# Designing a minibinder for a Paenibacillus HTH LytTR-type domain-containing protein

Target sequence: MPMPVFDENNEVVEMDTDEIFCIFKDETRRIVVQTESGNYYFPSTIEQIQAIMGKYGFYQIDKNHVINVKQVKAFKRGEVFIDGVHYYVAARRQKGLMDILRRSRNTNV

Starting binder: NEERDEEEDILRRQAKIMLRVMVRRQGGDEELEELLEEVLDVVDFDDLLILFFRLMELGPPDFREIMREFLEEKRRRQ

In silico complex, binder last:
């Protein structure tokens, strides 16, 4: 799905949600849309992202991060790996993520 | 609190910029741009983001109807 985002020059560009690794609230309280090509920004709260992005295959792994399940390469020992990056999954979120990954992997294998 | 209010004001301005770009990409529809400005004058931040995602999901053919529904709803609540 096409999603408009701000680039580093505050210009609006389109991002395919399938290309997103993670959407998260950083230490400056901005919402970062993290991709292989770099970081982009979305003008919302993290709660708004959490409420909306689930229907597009995203999963909340802690209070400030939502990951794209389609991009997950591995999940082990409480960590999710997406290409060259990894994210720690809050303990209470790990079981739900494992269940989702098992379902999606079974349909693809 | 004062920091939260300033942060929300920044996000609100940025979301409005993004919505204006989305509508302007439809090209040559001055009536639609004017309708968007009417909507932006009356919606709060939560409604602004609901409008934004609804426009993304349904796409340009439905923009006018979606925006009129928002405007009508907000005027009813006054």

All structures and binding changes here are computer predictions, with nothing measured in the lab.

## Binder helices 1 and 3

Q: What are p.Arg25Met, p.Asp46Asn and p.Glu57Met together likely to do to binding?

A: Likely diminish it greatly. In the starting binder, Arg25 on helix 1 hydrogen-bonds to the backbone of target Val12. On helix 3, Asp46 hydrogen-bonds to target Gln48, while Glu57 makes a salt bridge with target Lys55 and a hydrogen bond to target Tyr56. Methionine cannot replace such polar links, though the mutant's placement is too uncertain to show what survives.

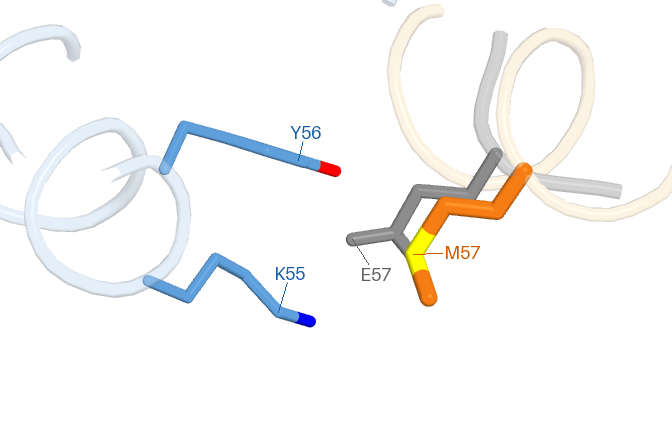
Binder p.Glu57Met laid onto the earlier pose, with the old side chain gray, the new one orange, and target Lys55 and Tyr56 blue. Only one of the repeated predictions is pictured each time, with dashes for its possible hydrogen bonds; only those that persist from model to model count as bonds in the text.

Q: Would a p.Glu7Gln, p.Leu11Phe and p.Met18Pro mutant be predicted to bind more weakly than the running best, or more strongly?

A: Much more weakly, most likely. Binder Glu7 pairs with target Arg29, Leu11 rests on target Pro43, and Met18 nestles among target Pro4, Val5, Phe6, Phe42 and Pro43. No reliable pose emerges, but proline is a natural suspect: it shortens a central side chain and tends to break helices.

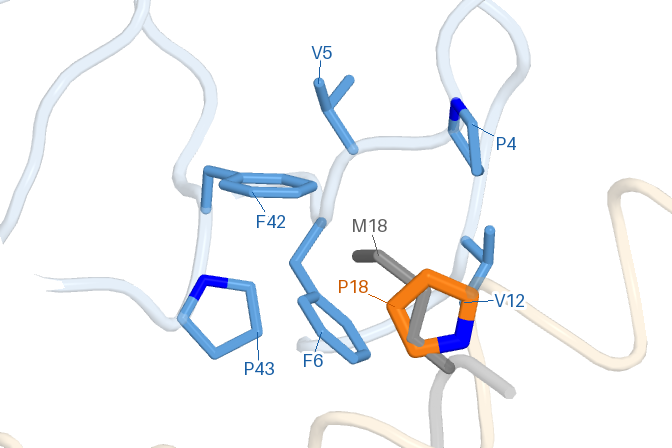
p.Met18Pro with target Pro4, Phe6, Phe42 and Pro43.

Q: Is a mutant with p.Val21Leu, p.Leu49Met and p.Glu57Gln an improvement or a regression?

A: A predicted regression. The binder's new Leu21 still meets target Val12, and Met49 still meets target Ser44 and Gln48. Neutral Gln57, however, only grazes target Lys55 and Tyr56, so the lost salt bridge and hydrogen bond are a plausible cause.

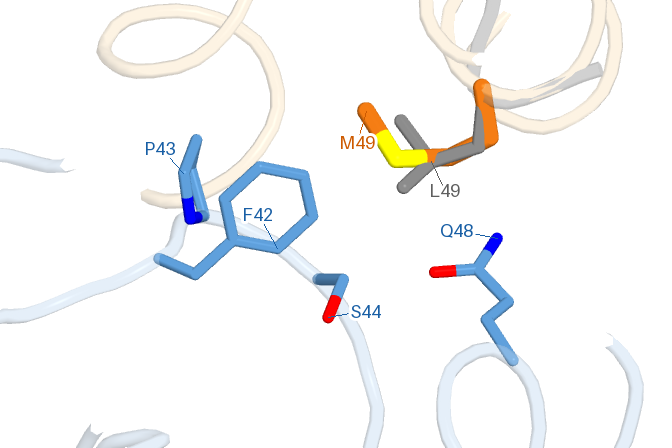
p.Leu49Met with target Ser44 and Gln48.

Q: True or false: p.Leu11Val, p.Phe53Tyr and p.Met56His together change binding very little.

A: False; predicted binding deteriorates. Binder Phe53 lies against target Phe42 and Ile52, and Met56 against target Met1, Met3 and Pro4. Tyrosine and histidine may be too polar for these greasy surfaces, while valine shortens binder position 11. The new contacts cannot be modelled with confidence.

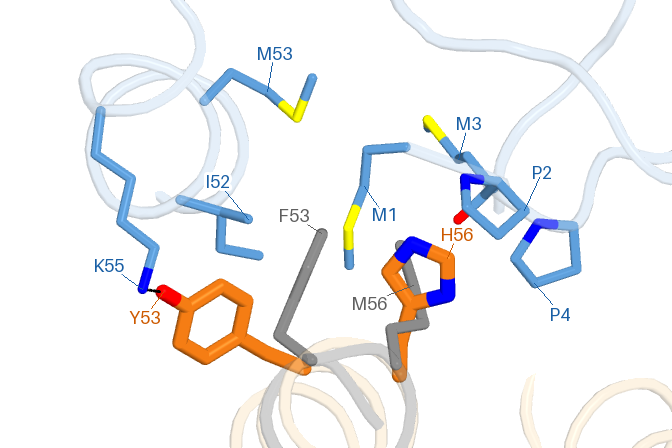
p.Met56His and p.Phe53Tyr with target Met1, Met3, Pro4 and Ile52.

Q: If the running best acquired p.Met18Val, p.Arg25Lys and p.Glu57Trp, which way would binding move?

A: Sharply downward, most likely. With no dependable pose, only chemistry can guide us. Valine lacks methionine's reach into the hydrophobic patch, lysine may miss the backbone of target Val12, and tryptophan has no charge to offer target Lys55.

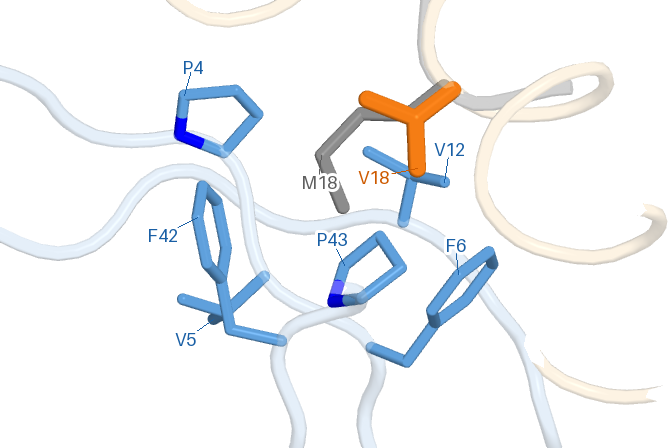
p.Met18Val with target Pro4, Val5, Phe6 and Phe42.

## Around target Phe42 to Gln48

Q: What's the verdict on p.Gln14Lys with p.Leu49Val: tighter, looser or the same?

A: Tighter, by prediction. Binder Lys14 lies against target Phe6 and Pro43 as glutamine did, presumably using its hydrocarbon stem. The smaller Val49 keeps target Gln48 but lets go of Ser44. These contacts don't explain the gain. Both mutations carry forward into a new running best.

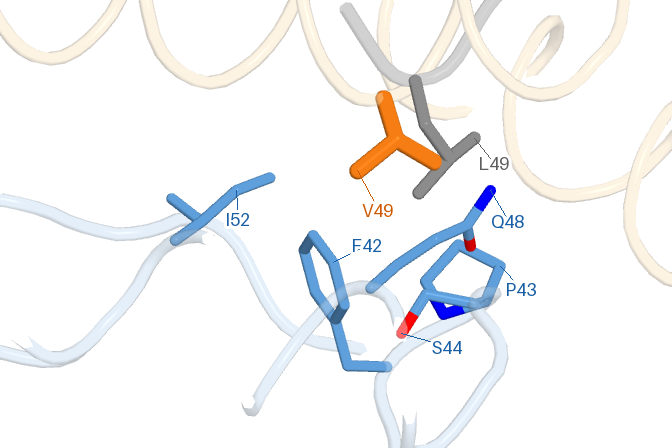
p.Leu49Val with target Ser44 and Gln48.

Q: What should p.Leu11Val and p.Phe52Tyr do to binding?

A: Likely nothing much. Binder Val11 touches target Ser44 as well as Pro43, and Tyr52 keeps target Phe42 while trading Pro4 for Pro43. Elsewhere, binder Glu7 gains a salt bridge with target Lys25, but Asp46 loses its hydrogen bond to target Gln48. The shifts may cancel, and neither mutation is kept.

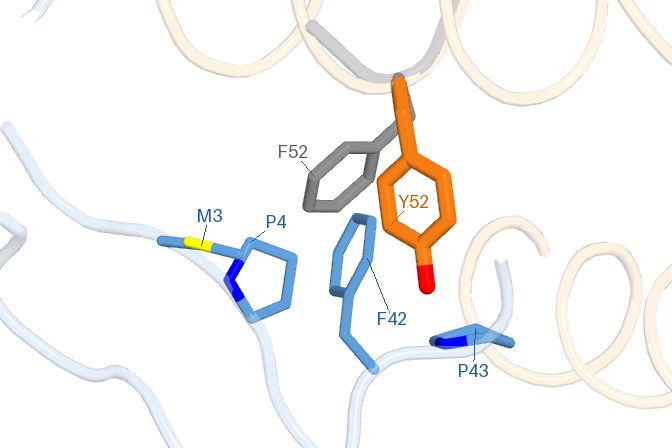
p.Phe52Tyr with target Pro4, Phe42 and Pro43.

Q: Would a mutant with p.Met22Ile and p.Val49Gln be expected to bind more weakly or more strongly?

A: Probably neither; roughly equal. Binder Ile22 takes over methionine's contact with target Pro4. Gln49 keeps target Gln48, reaches Ser44 and hydrogen-bonds to the backbone of Pro43. That bond may only repay the cost of pulling an amide out of water. The running best stands.

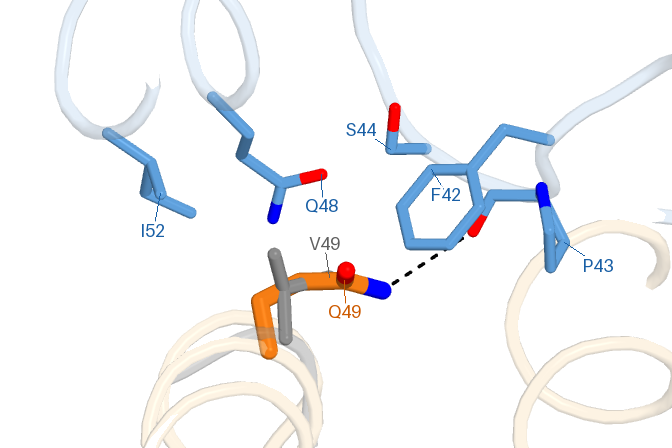
p.Val49Gln with target Pro43, Ser44 and Gln48.

## The target's N-terminal residues and their neighbours

Q: Do p.Met56Lys and p.Glu57Asp amount to an improvement or a regression?

A: A regression in the model. Binder Met56 spans target Met1 through Pro4 and touches target Tyr56, whereas charged Lys56 reaches only Pro2. Binder Asp57 keeps the negative charge but loses the salt bridge with target Lys55, apparently because it is too short.

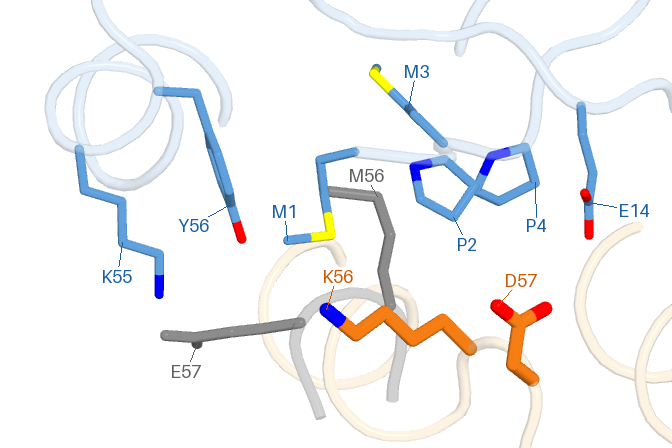
p.Met56Lys and p.Glu57Asp with target Met1 to Pro4, Lys55 and Tyr56.

Q: True or false: p.Glu8Arg, p.Phe52Leu and p.Arg76Ala leave binding nearly unchanged.

A: False; predicted binding improves greatly. Binder positions 8 and 76, on helices 1 and 4, have no lasting target contact before or after. Phe52 lay against target Pro4 and Phe42, while Leu52 merely brushes Phe42 and Pro43. Binder Val49 now reaches target Ser44. A smaller residue might let the helix settle, but the contacts neither account for the gain nor single out its source. All three mutations join the running best.

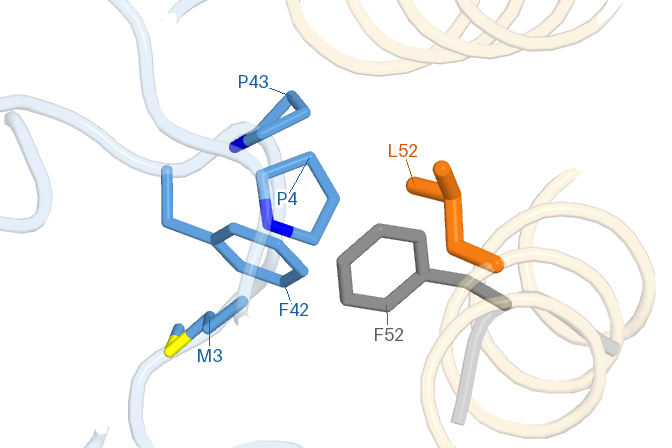
p.Phe52Leu with target Pro4, Phe42 and Pro43.

Q: Suppose the running best picks up p.Met18Phe and p.Arg25Tyr: where does binding go?

A: Far downward, most likely, and the pose becomes uncertain. Binder Met18, which now also touches target Val12, may fill a space that a rigid ring cannot. Tyrosine at binder position 25 gives up arginine's charge and may miss the target Val12 backbone.

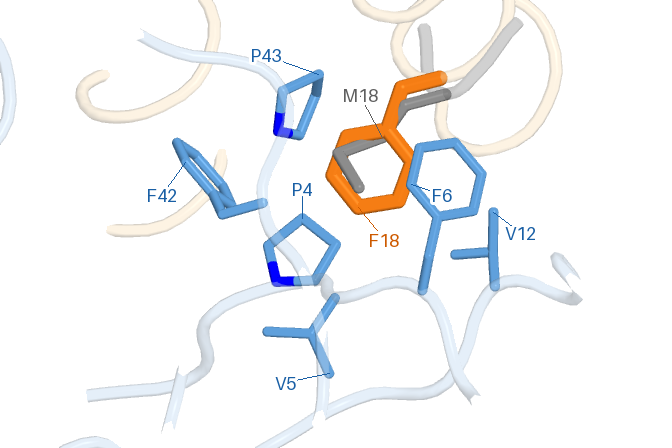
p.Met18Phe with target Pro4, Phe6, Val12 and Phe42.

Q: Tighter, looser or the same with p.Glu3Gln, p.Val49Tyr and p.Met56Tyr?

A: Much looser, the model says. Binder position 3 stays off the target. Tyr49 adds target Phe42 and Pro43, including a backbone hydrogen bond to the latter. The binder's Tyr56 gains target Pro2 and Glu14 but drops target Met1 and Tyr56. Meanwhile, binder Ala15, Met22 and Phe45 lose their contacts with target Pro43, Pro4 and Ser44, respectively, suggesting that the bulky rings disturb the wider fit.

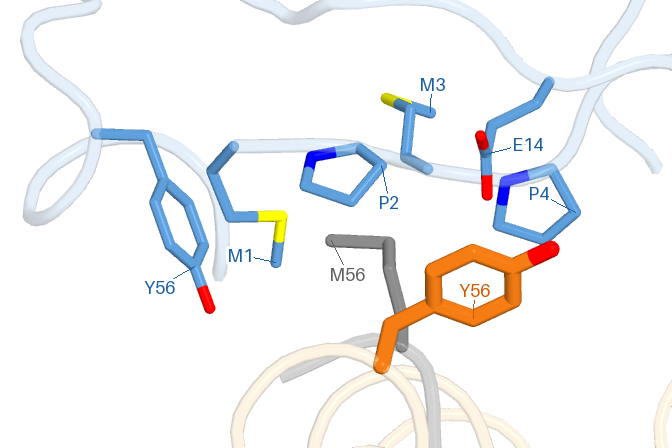
p.Met56Tyr with target Met1 to Pro4, Glu14 and Tyr56.

## Target Phe6, Phe42 and Arg29

Q: What effect are p.Lys14Trp and p.Phe53Met likely to have?

A: They likely diminish binding severely. Binder Lys14 leans on target Phe6, and Phe53 sits against target Phe42, Ile52 and Met53. Tryptophan could crowd the first site, and methionine lacks the flat aromatic face used at the second. Without a trustworthy pose, both ideas remain guesses.

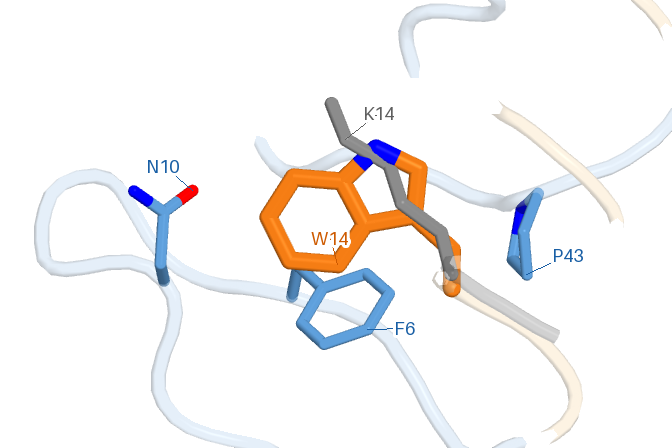
p.Lys14Trp laid onto the earlier pose, with target Phe6, Asn10 and Pro43.

Q: Would a p.Glu7Trp, p.Asp46Gly and p.Phe53Leu mutant be predicted to be a weaker binder or a stronger one?

A: Far weaker, most likely. Binder Trp7 lies against target Arg29 and Arg30 but cannot form glutamate's salt bridge. Gly46 loses the hydrogen bond to target Gln48 and may loosen helix 3. Leu53 holds target Phe42 and Ile52 but no longer reaches target Met53. Each loss could contribute.

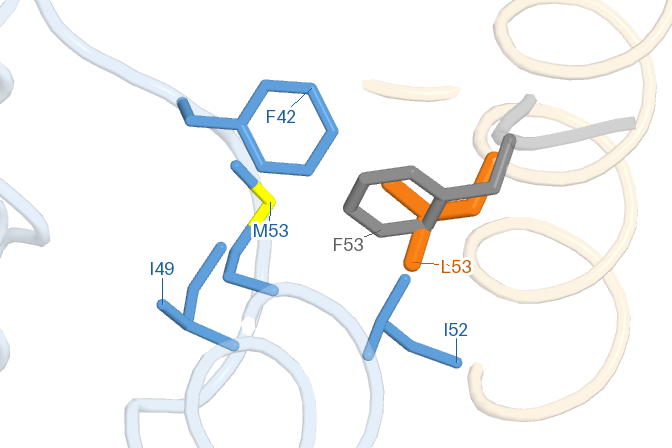
p.Phe53Leu with target Phe42, Ile52 and Met53.

Q: Is the combination of p.Glu7Asp, p.Arg8Glu and p.Leu11Phe an improvement or a regression?

A: A predicted regression. Binder Asp7 preserves the salt bridge with target Arg29, Phe11 preserves contact with target Pro43 and Ser44, and position 8 remains uninvolved, so the contacts offer little explanation. Reverting Arg8 undoes part of the earlier gainful combination, hinting at an indirect role without establishing one.

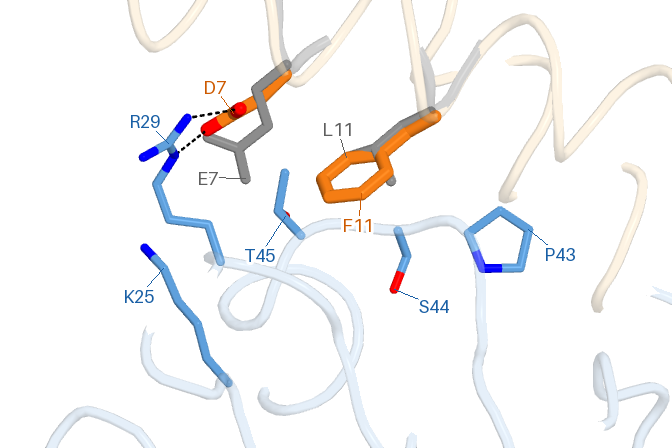
p.Leu11Phe and p.Glu7Asp with target Arg29, Pro43 and Ser44.

## The target-facing side of helix 1

Q: True or false: p.Met18Leu with p.Val21Tyr makes little difference to binding.

A: True, as modelled. Binder Leu18, close to methionine in size, keeps the hydrophobic patch except for target Val5. Tyr21 touches target Pro4 as well as Val12. Binder Arg25 exchanges its backbone hydrogen bond for a salt bridge with target Glu14. The interface seems to absorb these changes, and the running best stays.

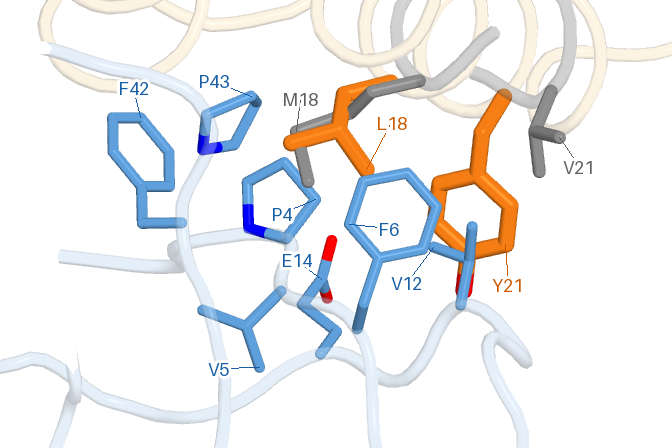
p.Met18Leu and p.Val21Tyr with target Pro4, Val5, Val12 and Glu14.

Q: If p.Leu11Met, p.Lys14Gln and p.Phe45Arg were added, which way would binding shift?

A: Downward, most likely. Binder Met11 extends to target Thr45, and Gln14 touches target Pro43 alongside Phe6. But on helix 3, Arg45 finds no stable partner where phenylalanine rested on target Ser44. That lost packing or the reversal of Lys14 could be responsible.

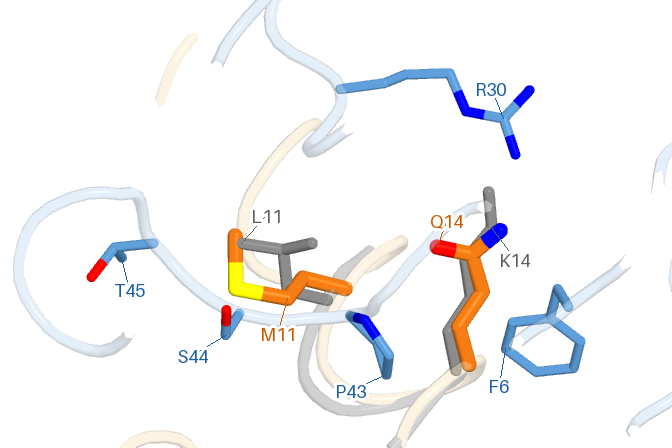
p.Leu11Met and p.Lys14Gln with target Phe6, Pro43, Ser44 and Thr45.

Q: And the verdict on p.Glu7Arg, p.Ala15Ile and p.Arg25Lys: tighter, looser or the same?

A: Looser, by prediction. Binder Arg7 puts a positive charge beside target Arg29, probably replacing attraction with repulsion. Ile15 keeps alanine's contact with target Pro43, while Lys25 loses the backbone hydrogen bond and only skims target Val12 and Glu14.

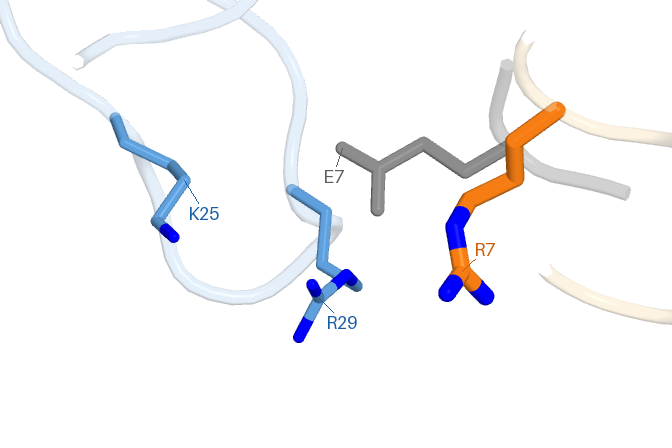
p.Glu7Arg with target Lys25 and Arg29.

## What this target wants from a binder

The best design overall carries p.Glu8Arg, p.Gln14Lys, p.Leu49Val, p.Phe52Leu and p.Arg76Ala. It has a confidently modelled interface and is predicted to bind far better than the starting binder.

Final binder: NEERDEERDILRRKAKIMLRVMVRRQGGDEELEELLEEVLDVVDFDDLVILLFRLMELGPPDFREIMREFLEEKRARQ

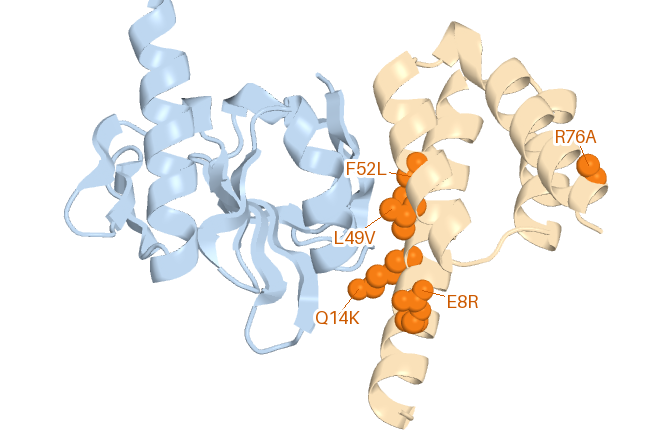
The final complex, with the target pale blue, the binder pale orange and side chains that differ from the start as orange spheres.

Mutations always came in groups, so each position's preferences are inferred. The predictions favor a hydrophobic center: methionine, or perhaps leucine, at binder position 18 against target Pro4, Phe6, Phe42 and Pro43; Phe53 against target Phe42, Ile52 and Met53; and Met56 along the target's N-terminus. Binder Leu11, Ala15, Ile17, Val21, Met22 and Phe45 supply surrounding packing.

Around that center, they favor polar partners: binder Glu7 for target Arg29, Arg25 for the target Val12 backbone, Asp46 for target Gln48, and Glu57 for target Lys55 and Tyr56. Compact Val49 and Leu52 belong to the favored design, as do Lys14, Arg8 and Ala76, although their individual contributions are unresolved.

The predictions argue against proline, valine or a ring at binder position 18, charged or aromatic residues at 56, replacing Phe53, a positive charge facing target Arg29, and stripping away the polar links. Bulk added for extra contact brought no predicted gain.